A tryptophan on a loop, flanked by an aspartate and by hydrophobic side chains, marked this site on the toxin CcdB. The binder was an 83-residue minibinder. Nothing here was measured: every structure and outcome was a computed prediction.

Target sequence: MAQFDVYAPANGTALVVDIQSDVLDGLATRAVIPLVPLQAAPKPIIRLNPMMDVNGIAHSLMTDWMSAVPKSVLGQPVTNLAAHRDSIVSAVDMLVTGI

Starting binder: SSEEFKKAMKDAIKKAEEMLKKVREEGIEAVSSSTIRELLLATGSLAAAELYGLANGDEETKKLMKRLIELHNEMREVLAEMQ

Modelled complex:
């Protein structure tokens, strides 16, 4: 598993992107942010909920729902969003610092 | 522990309700965006497992998480309005 890997948890809920640093791969949990298809997403908050394409479908990054989950619920990654690293990091910075 | 987790949820609910009451009575300028972001992080992280369908716990825990989700969504609307 690598930073910015995207998972579809087994219960058919929203996709999640793993934002935890690869240095922390030894931990039993991963910090994740839900990805919700744009049609199902609430009104985005500027910079907090950037849009990004996931396997051809637009999704909203729901940064304000960031949480930690056990590795065991993630399964295998379906894609990776490292190409969106700057947008994801900017959203996390916005949540934590407001800058 | 389970009791520490419930206490954290109840405390976050109380703070979110107090902040939203202040907005309703005194207007949006009575609160700071930093207060809302802190509460969004707290309510989101506490209740995200219920949103993901991964929540474990008794009925009280699930009710507290559902209340946190409601408050989180209301606070999202306040933050969006500040922008």
């Amino acid at each position: 598993m690598a930073q910015f890997d995207v998972y579809a948890p087994a219960n058919g809920t929203a996709l999640v992107v793993d934002i935890q640093s690869d240095v922390l791969d030894g931990l039993a949990t991963r910090a994740v942010i839900p990805l919700v298809p744009l049609q199902a997403a609430p009104k985005p908050i500027i910079r907090l909920n950037p849009m990004m394409d996931v396997n051809g479908i637009a999704h909203s990054l729901m940064t304000d729902w960031m949480s930690a989950v056990p590795k065991s619920v993630l399964g295998q990654p379906v894609t990776n969003l490292a190409a969106h690293r700057d947008s994801i990091v900017s959203a996390v910075d916005m949540l934590v610092t407001g800058i | 522990s389970s009791e520490e987790f419930k206490k954290a949820m109840k405390d976050a609910i109380k703070k979110a309700e107090e902040m939203l009451k202040k907005v309703r009575e005194e207007g949006i300028e009575a609160v700071s965006s930093s207060t809302i972001r802190e509460l969004l992080l707290a309510t989101g992280s506490l209740a995200a497992a219920e949103l993901y369908g991964l929540a474990n716990g008794d009925e009280e825990t699930k009710k507290l998480m559902k209340r946190l989700i409601e408050l989180h969504n209301e606070m999202r609307e306040v933050l969006a309005e500040m922008q």

At the start, the binder's L51, I69 and H72 lay against that tryptophan, target W65. Binder R37 reached the target's C-terminal end, and binder R76 paired with the aspartate, target D64.

The first mutant combined A47V in helix 2, N73L in helix 3 and Q83N at the binder's tip. A47 and N73 had grazed target W65, while Q83 had contacted target I45 and I46. When these were modeled, the complex was destabilized, so the start remained the working design. V47 met target W65 and L73 met P42, but the shorter N83 let go of both isoleucines, a possible cause.

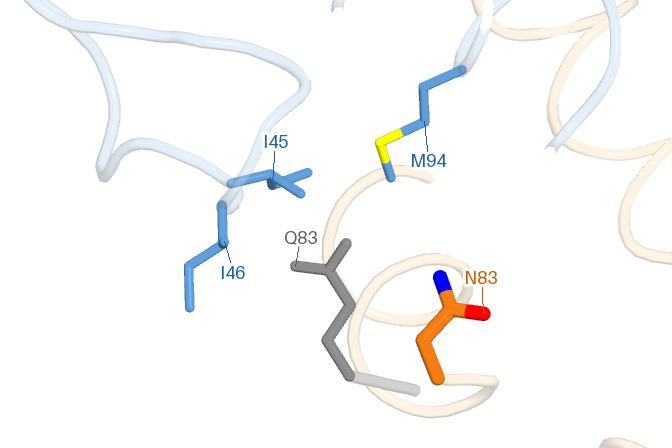
Q83N near target I45, I46 and M94, with the old side chain gray, the new one orange and target residues blue. Each close-up shows one of several predicted models, with close polar atoms joined by dashes; a bond that most other predictions lack is treated as absent in the text.

Next came R37E, L41V and R76A. R37 (helix 2) had hydrogen-bonded to the target backbone at M94 and T97, L41 had brushed target M66 and L95, and R76 (helix 3) had salt-bridged target D64. Once these were introduced, the predicted interaction weakened sharply. No reliable pose emerged, plausibly because neither glutamate nor alanine could replace arginine's hydrogen-bond donors.

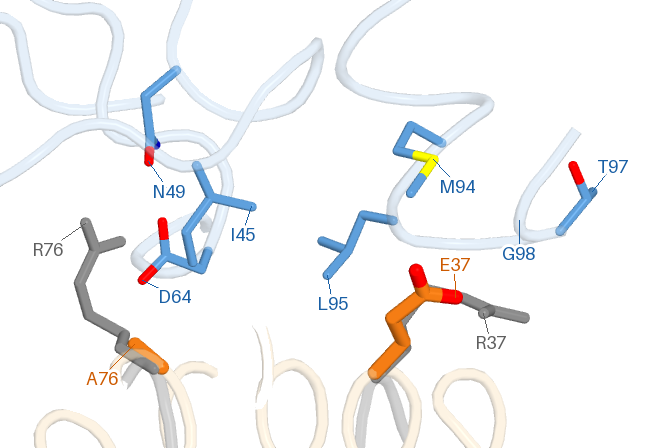
R76A and R37E, overlaid on the earlier pose, near target D64, M94 and T97.

Y52W, G53S and R76M replaced a tyrosine lying on target V32, P34 and V69, a loop glycine near target N11, and the arginine paired with target D64. Binding was expected to fall far below that of the working design. Placement was uncertain; the lost charge or tryptophan's bulk could have been responsible.

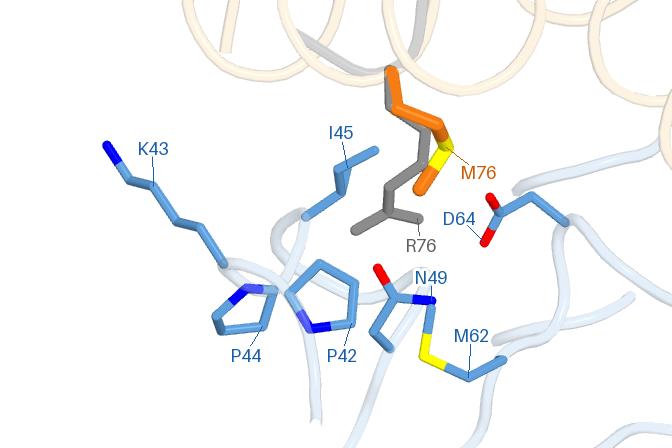
R76M, overlaid on the earlier pose, near target K43, N49 and D64.

A48G and A49M altered helix 2, where A48 had lightly touched target W65 and S67 and A49 had lacked a steady partner. With these made, predicted affinity climbed, and this became the working design. The backbone of M49 hydrogen-bonded to target S67. Removing the neighboring methyl group may have let the helix approach that strand, though neither substitution was tried alone.

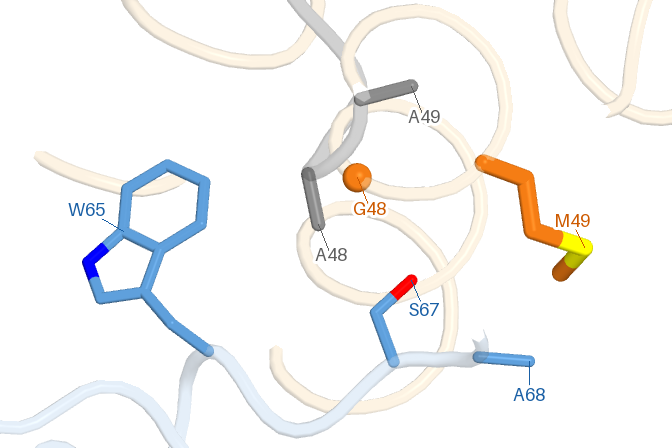
A48G and A49M near target W65, S67 and A68.

A47I and I69K changed an alanine at the edge of target W65 and a helix 3 isoleucine resting on it. When they were modeled, the complex was destabilized. I47 reached the tryptophan, but K69 found no steady partner, and binder H72 and R76 each lost some contact with target D64. Trading a hydrophobic contact for an unpaired charge was the likely cost.

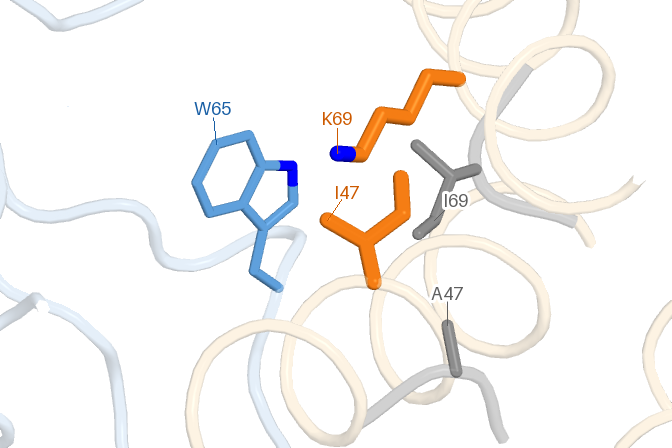
A47I and I69K near target W65.

A47I returned with L41M and Y52I, all in helix 2. A47 still grazed target W65, L41 now lay on target L95, and Y52 touched target P9, N11 and V69. Once these were introduced, the predicted interaction strengthened, and all were carried forward. M41 kept target L95, I47 covered W65, and I52 settled against P9 and V16. Binder residues 51 and 52 formed backbone-to-backbone hydrogen bonds with target T13 and G12, suggesting that the smaller isoleucine let the helix end meet that loop.

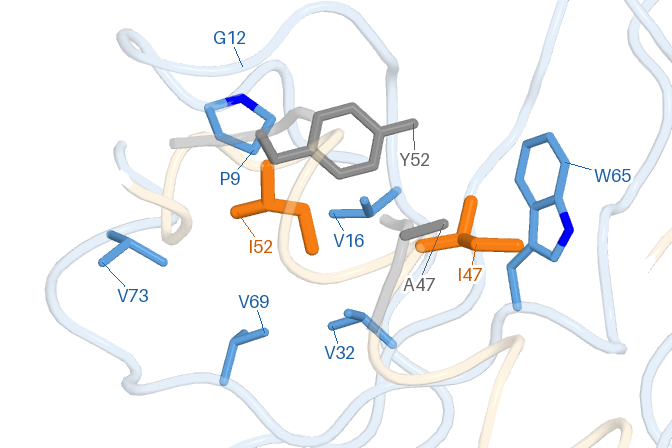
Y52I and A47I near target P9, G12, V16 and W65, with the old binder overlaid on the new pose.

G44L, I47F and L54A followed. G44, in helix 2, had skimmed target D64 through S67, I47 had lain on target W65, and loop residue L54 on target V69. Expected binding dropped steeply relative to the working design. No dependable pose was found, perhaps because leucine and phenylalanine crowded a close-fitting helix face.

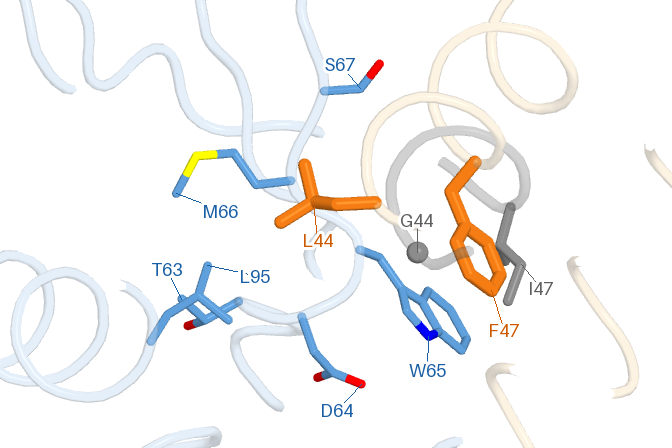
G44L and I47F near target D64, W65, M66 and S67.

G53N and L79R changed the loop glycine beside target N11 and G12 and a helix 3 leucine faintly touching target L48 and M94. With these made, predicted affinity fell heavily. R79 hydrogen-bonded to the backbone of target I99, while binder R37 lost its bonds to target L95 and T97. The arginines may have competed for the target's C-terminal end.

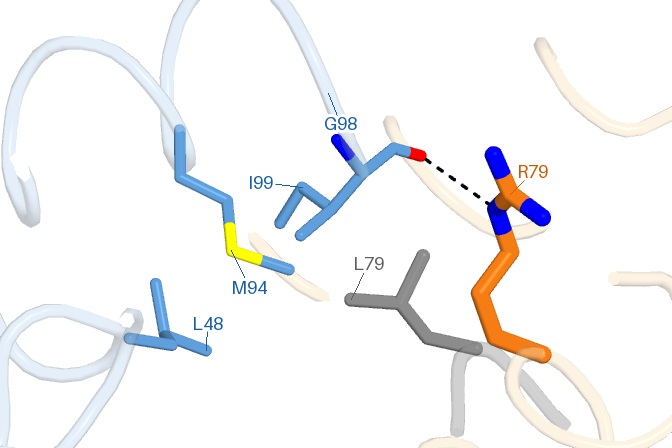
L79R near target L48, M94, G98 and I99.

I47Y and L51S replaced helix 2 residues that both rested on target W65, with L51 also covering target P34. When they were modeled, the complex was strongly destabilized. Y47 still touched the tryptophan, and S51 kept the backbone bond to target T13 but lost the hydrophobic contacts. Serine was probably too small and polar for that patch.

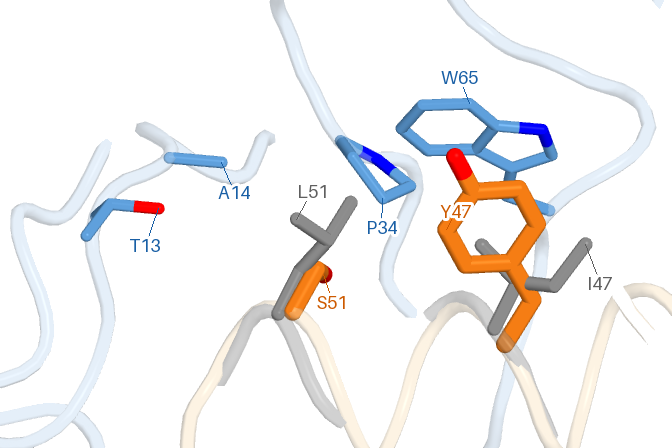
L51S and I47Y near target T13, P34 and W65.

R37T and R76G removed the arginine now bonded to the target backbone at L95 and T97 and the one bonded to target K43, N49 and D64. Once they were introduced, the predicted interaction weakened greatly. The binder had no convincing placement, presumably because neither short residue could reach those partners.

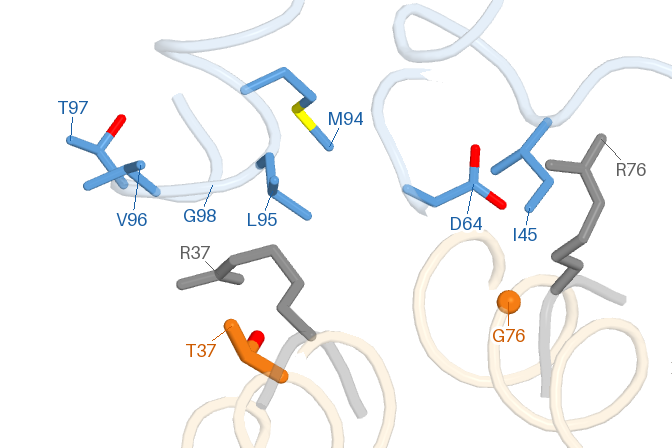
R76G and R37T near target D64, L95 and T97.

S45N, L54P and H72R changed a helix 2 serine whose backbone bonded to target S67, the leucine on target V69, and a helix 3 histidine hydrogen-bonded to target D64 and W65. Binding was expected to be far weaker than the working design's. With no trustworthy pose, contacts could not explain why, though arginine may have fitted the histidine's space poorly.

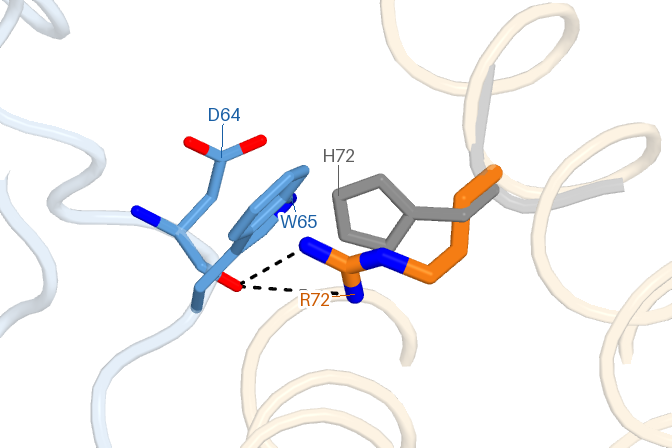
H72R near target D64 and W65.

R37H, I47Y and R76L altered the binder's contacts with target L95 and T97, W65, and D64, respectively. With these made, predicted affinity plunged. The pose was unresolved. Histidine lacked arginine's reach and leucine its charge, either of which might have mattered.

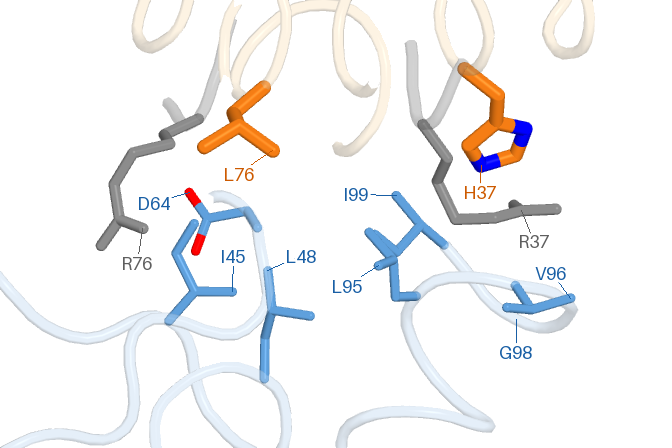
R76L and R37H near target I45, D64, L95 and G98.

G44R and R76K replaced the glycine close to target D64 through S67 and the arginine salt-bridged to target D64. When they were modeled, the complex was severely destabilized. No credible pose remained, although lysine preserved the charge. It may have lacked arginine's spread of hydrogen bonds, or R44 may simply have had no room.

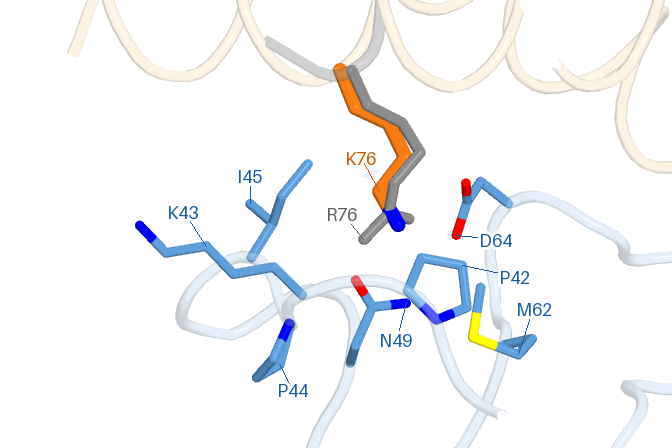
R76K, overlaid on the earlier pose, near target K43, N49 and D64.

R37M and L40M changed the arginine bonded to target L95 and T97 and a helix 2 leucine just touching target D64. Once they were introduced, the predicted interaction weakened. M37 lay against target M94 and L95, and M40 against D64. Hydrophobic contact apparently did not make up for the arginine's hydrogen bonds.

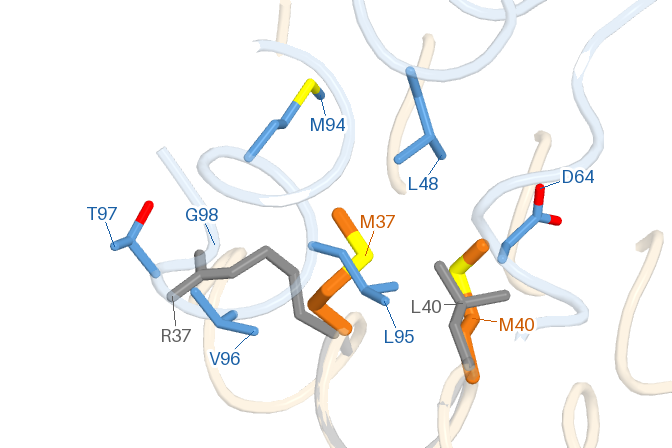
R37M and L40M near target D64, M94, L95 and T97.

L46F, L51V and N56S came next. Only L51 had steadily contacted the target, at T13, P34 and W65. Binding was expected to increase, and this mutant became the working design. V51 kept those contacts and added target A14, while binder L54 gained target V73. F46 and S56 had no steady target contacts, so a snugger fit of the compact valine was a plausible but unisolated cause.

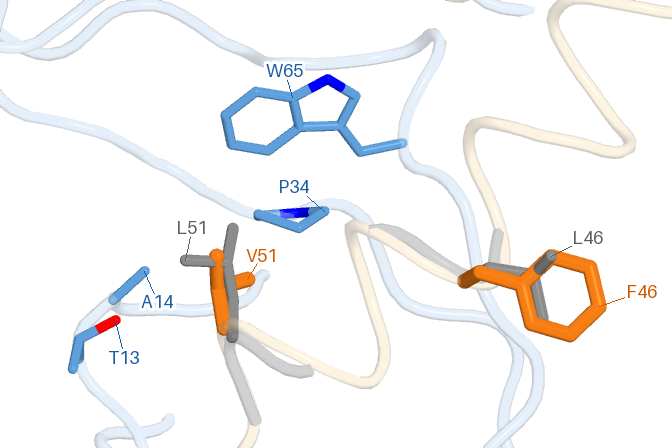
L51V and L46F, with target T13, A14, P34 and W65.

V51M, H72Y and R76S replaced the valine on target A14, P34 and W65, the histidine on target D64 and W65, and the arginine paired with D64. With these made, predicted affinity dropped sharply. M51 kept the valine's contacts and Y72 added target P42 and M62, but S76 held only K43. The missing salt bridge, and binder R37's loss of target L95, probably outweighed the gains.

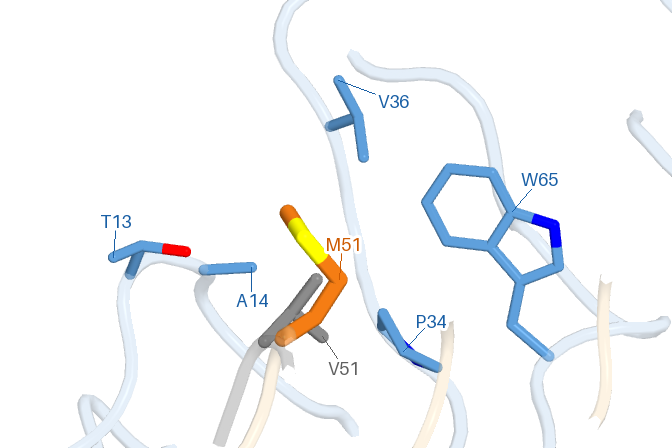
V51M near target T13, A14, P34 and W65.

L40H and S45Y changed the leucine bordering target D64 and the serine whose backbone bonded to target S67. When they were modeled, the complex was greatly destabilized. H40 hydrogen-bonded to target D64 and Y45 spread over S67 and A68, yet binder R37 lost target L95. The rings may have shifted helix 2, though the contacts hardly explained so large a drop.

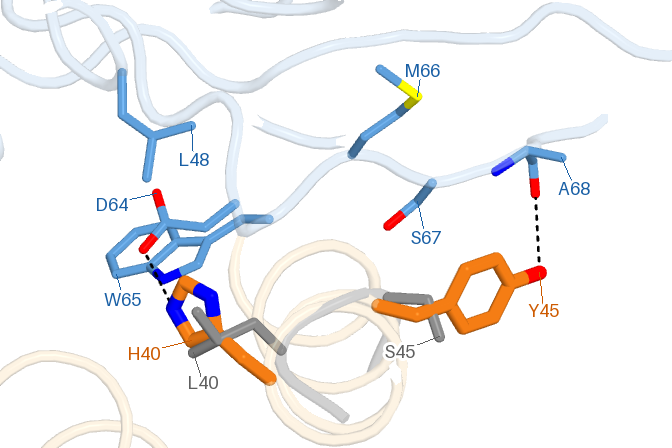
S45Y and L40H near target D64, S67 and A68.

G53I, R76Q and Q83F altered the glycine beside target N11 and G12, the arginine on target D64, and the terminal glutamine, now only brushing target M94. Once they were introduced, the predicted interaction weakened drastically. No firm pose emerged. Neutral glutamine could not form the salt bridge, and branched isoleucine may have strained the loop.

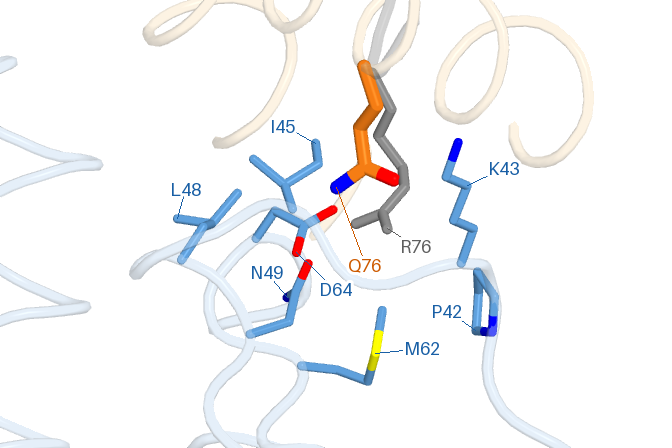
R76Q, overlaid on the earlier pose, near target K43, N49 and D64.

I47A and M49R replaced the isoleucine on target W65 and the methionine whose backbone bonded to target S67. Binding was expected to decrease relative to the working design. A47 still touched the tryptophan, but R49 only grazed target S67 and A68. The lost hydrogen bond and thinner cover on W65 were likely contributors.

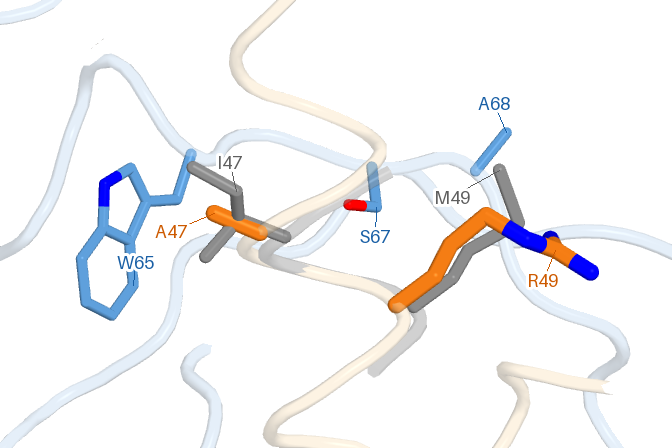
I47A and M49R near target W65, S67 and A68.

The best design overall therefore carried L41M, L46F, A47I, A48G, A49M, L51V, Y52I and N56S. It was predicted to bind far better than the start, with a confidently modeled interface.

Final binder: SSEEFKKAMKDAIKKAEEMLKKVREEGIEAVSSSTIRELLMATGSFIGMEVIGLASGDEETKKLMKRLIELHNEMREVLAEMQ

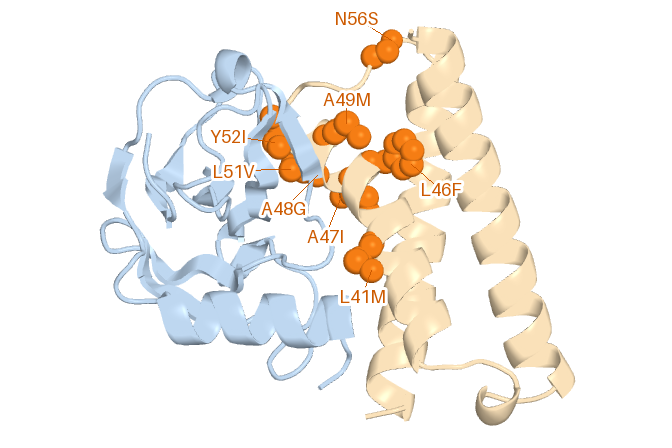
The final complex, with the target pale blue, the binder pale orange and side chains that differ from the start as orange spheres.

The predictions favored a binder with an arginine at each of positions 37 and 76, the first bonding to the target backbone at L95 and T97, the second to target K43, N49 and D64. Every mutant replacing either fared worse, though always alongside other substitutions. Between them, the models preferred aliphatic side chains: I47 and V51 on target W65, M41 on L95, I52 on P9 and V16, and L54 on V69 and V73. Binder H72 joined target D64 and W65. Glycines at binder 44 and 48 appeared to allow a close approach, with backbone hydrogen bonds running from binder 45 and 49 to target S67, and from 51 and 52 to T13 and G12.

With the same caution about combined substitutions, the predictions disfavored bulk at binder 44 or 45, aromatic rings at 47, serine at 51, replacement of G53, lysine at 69, and additions that disturbed R37's hold on the target's C-terminal end.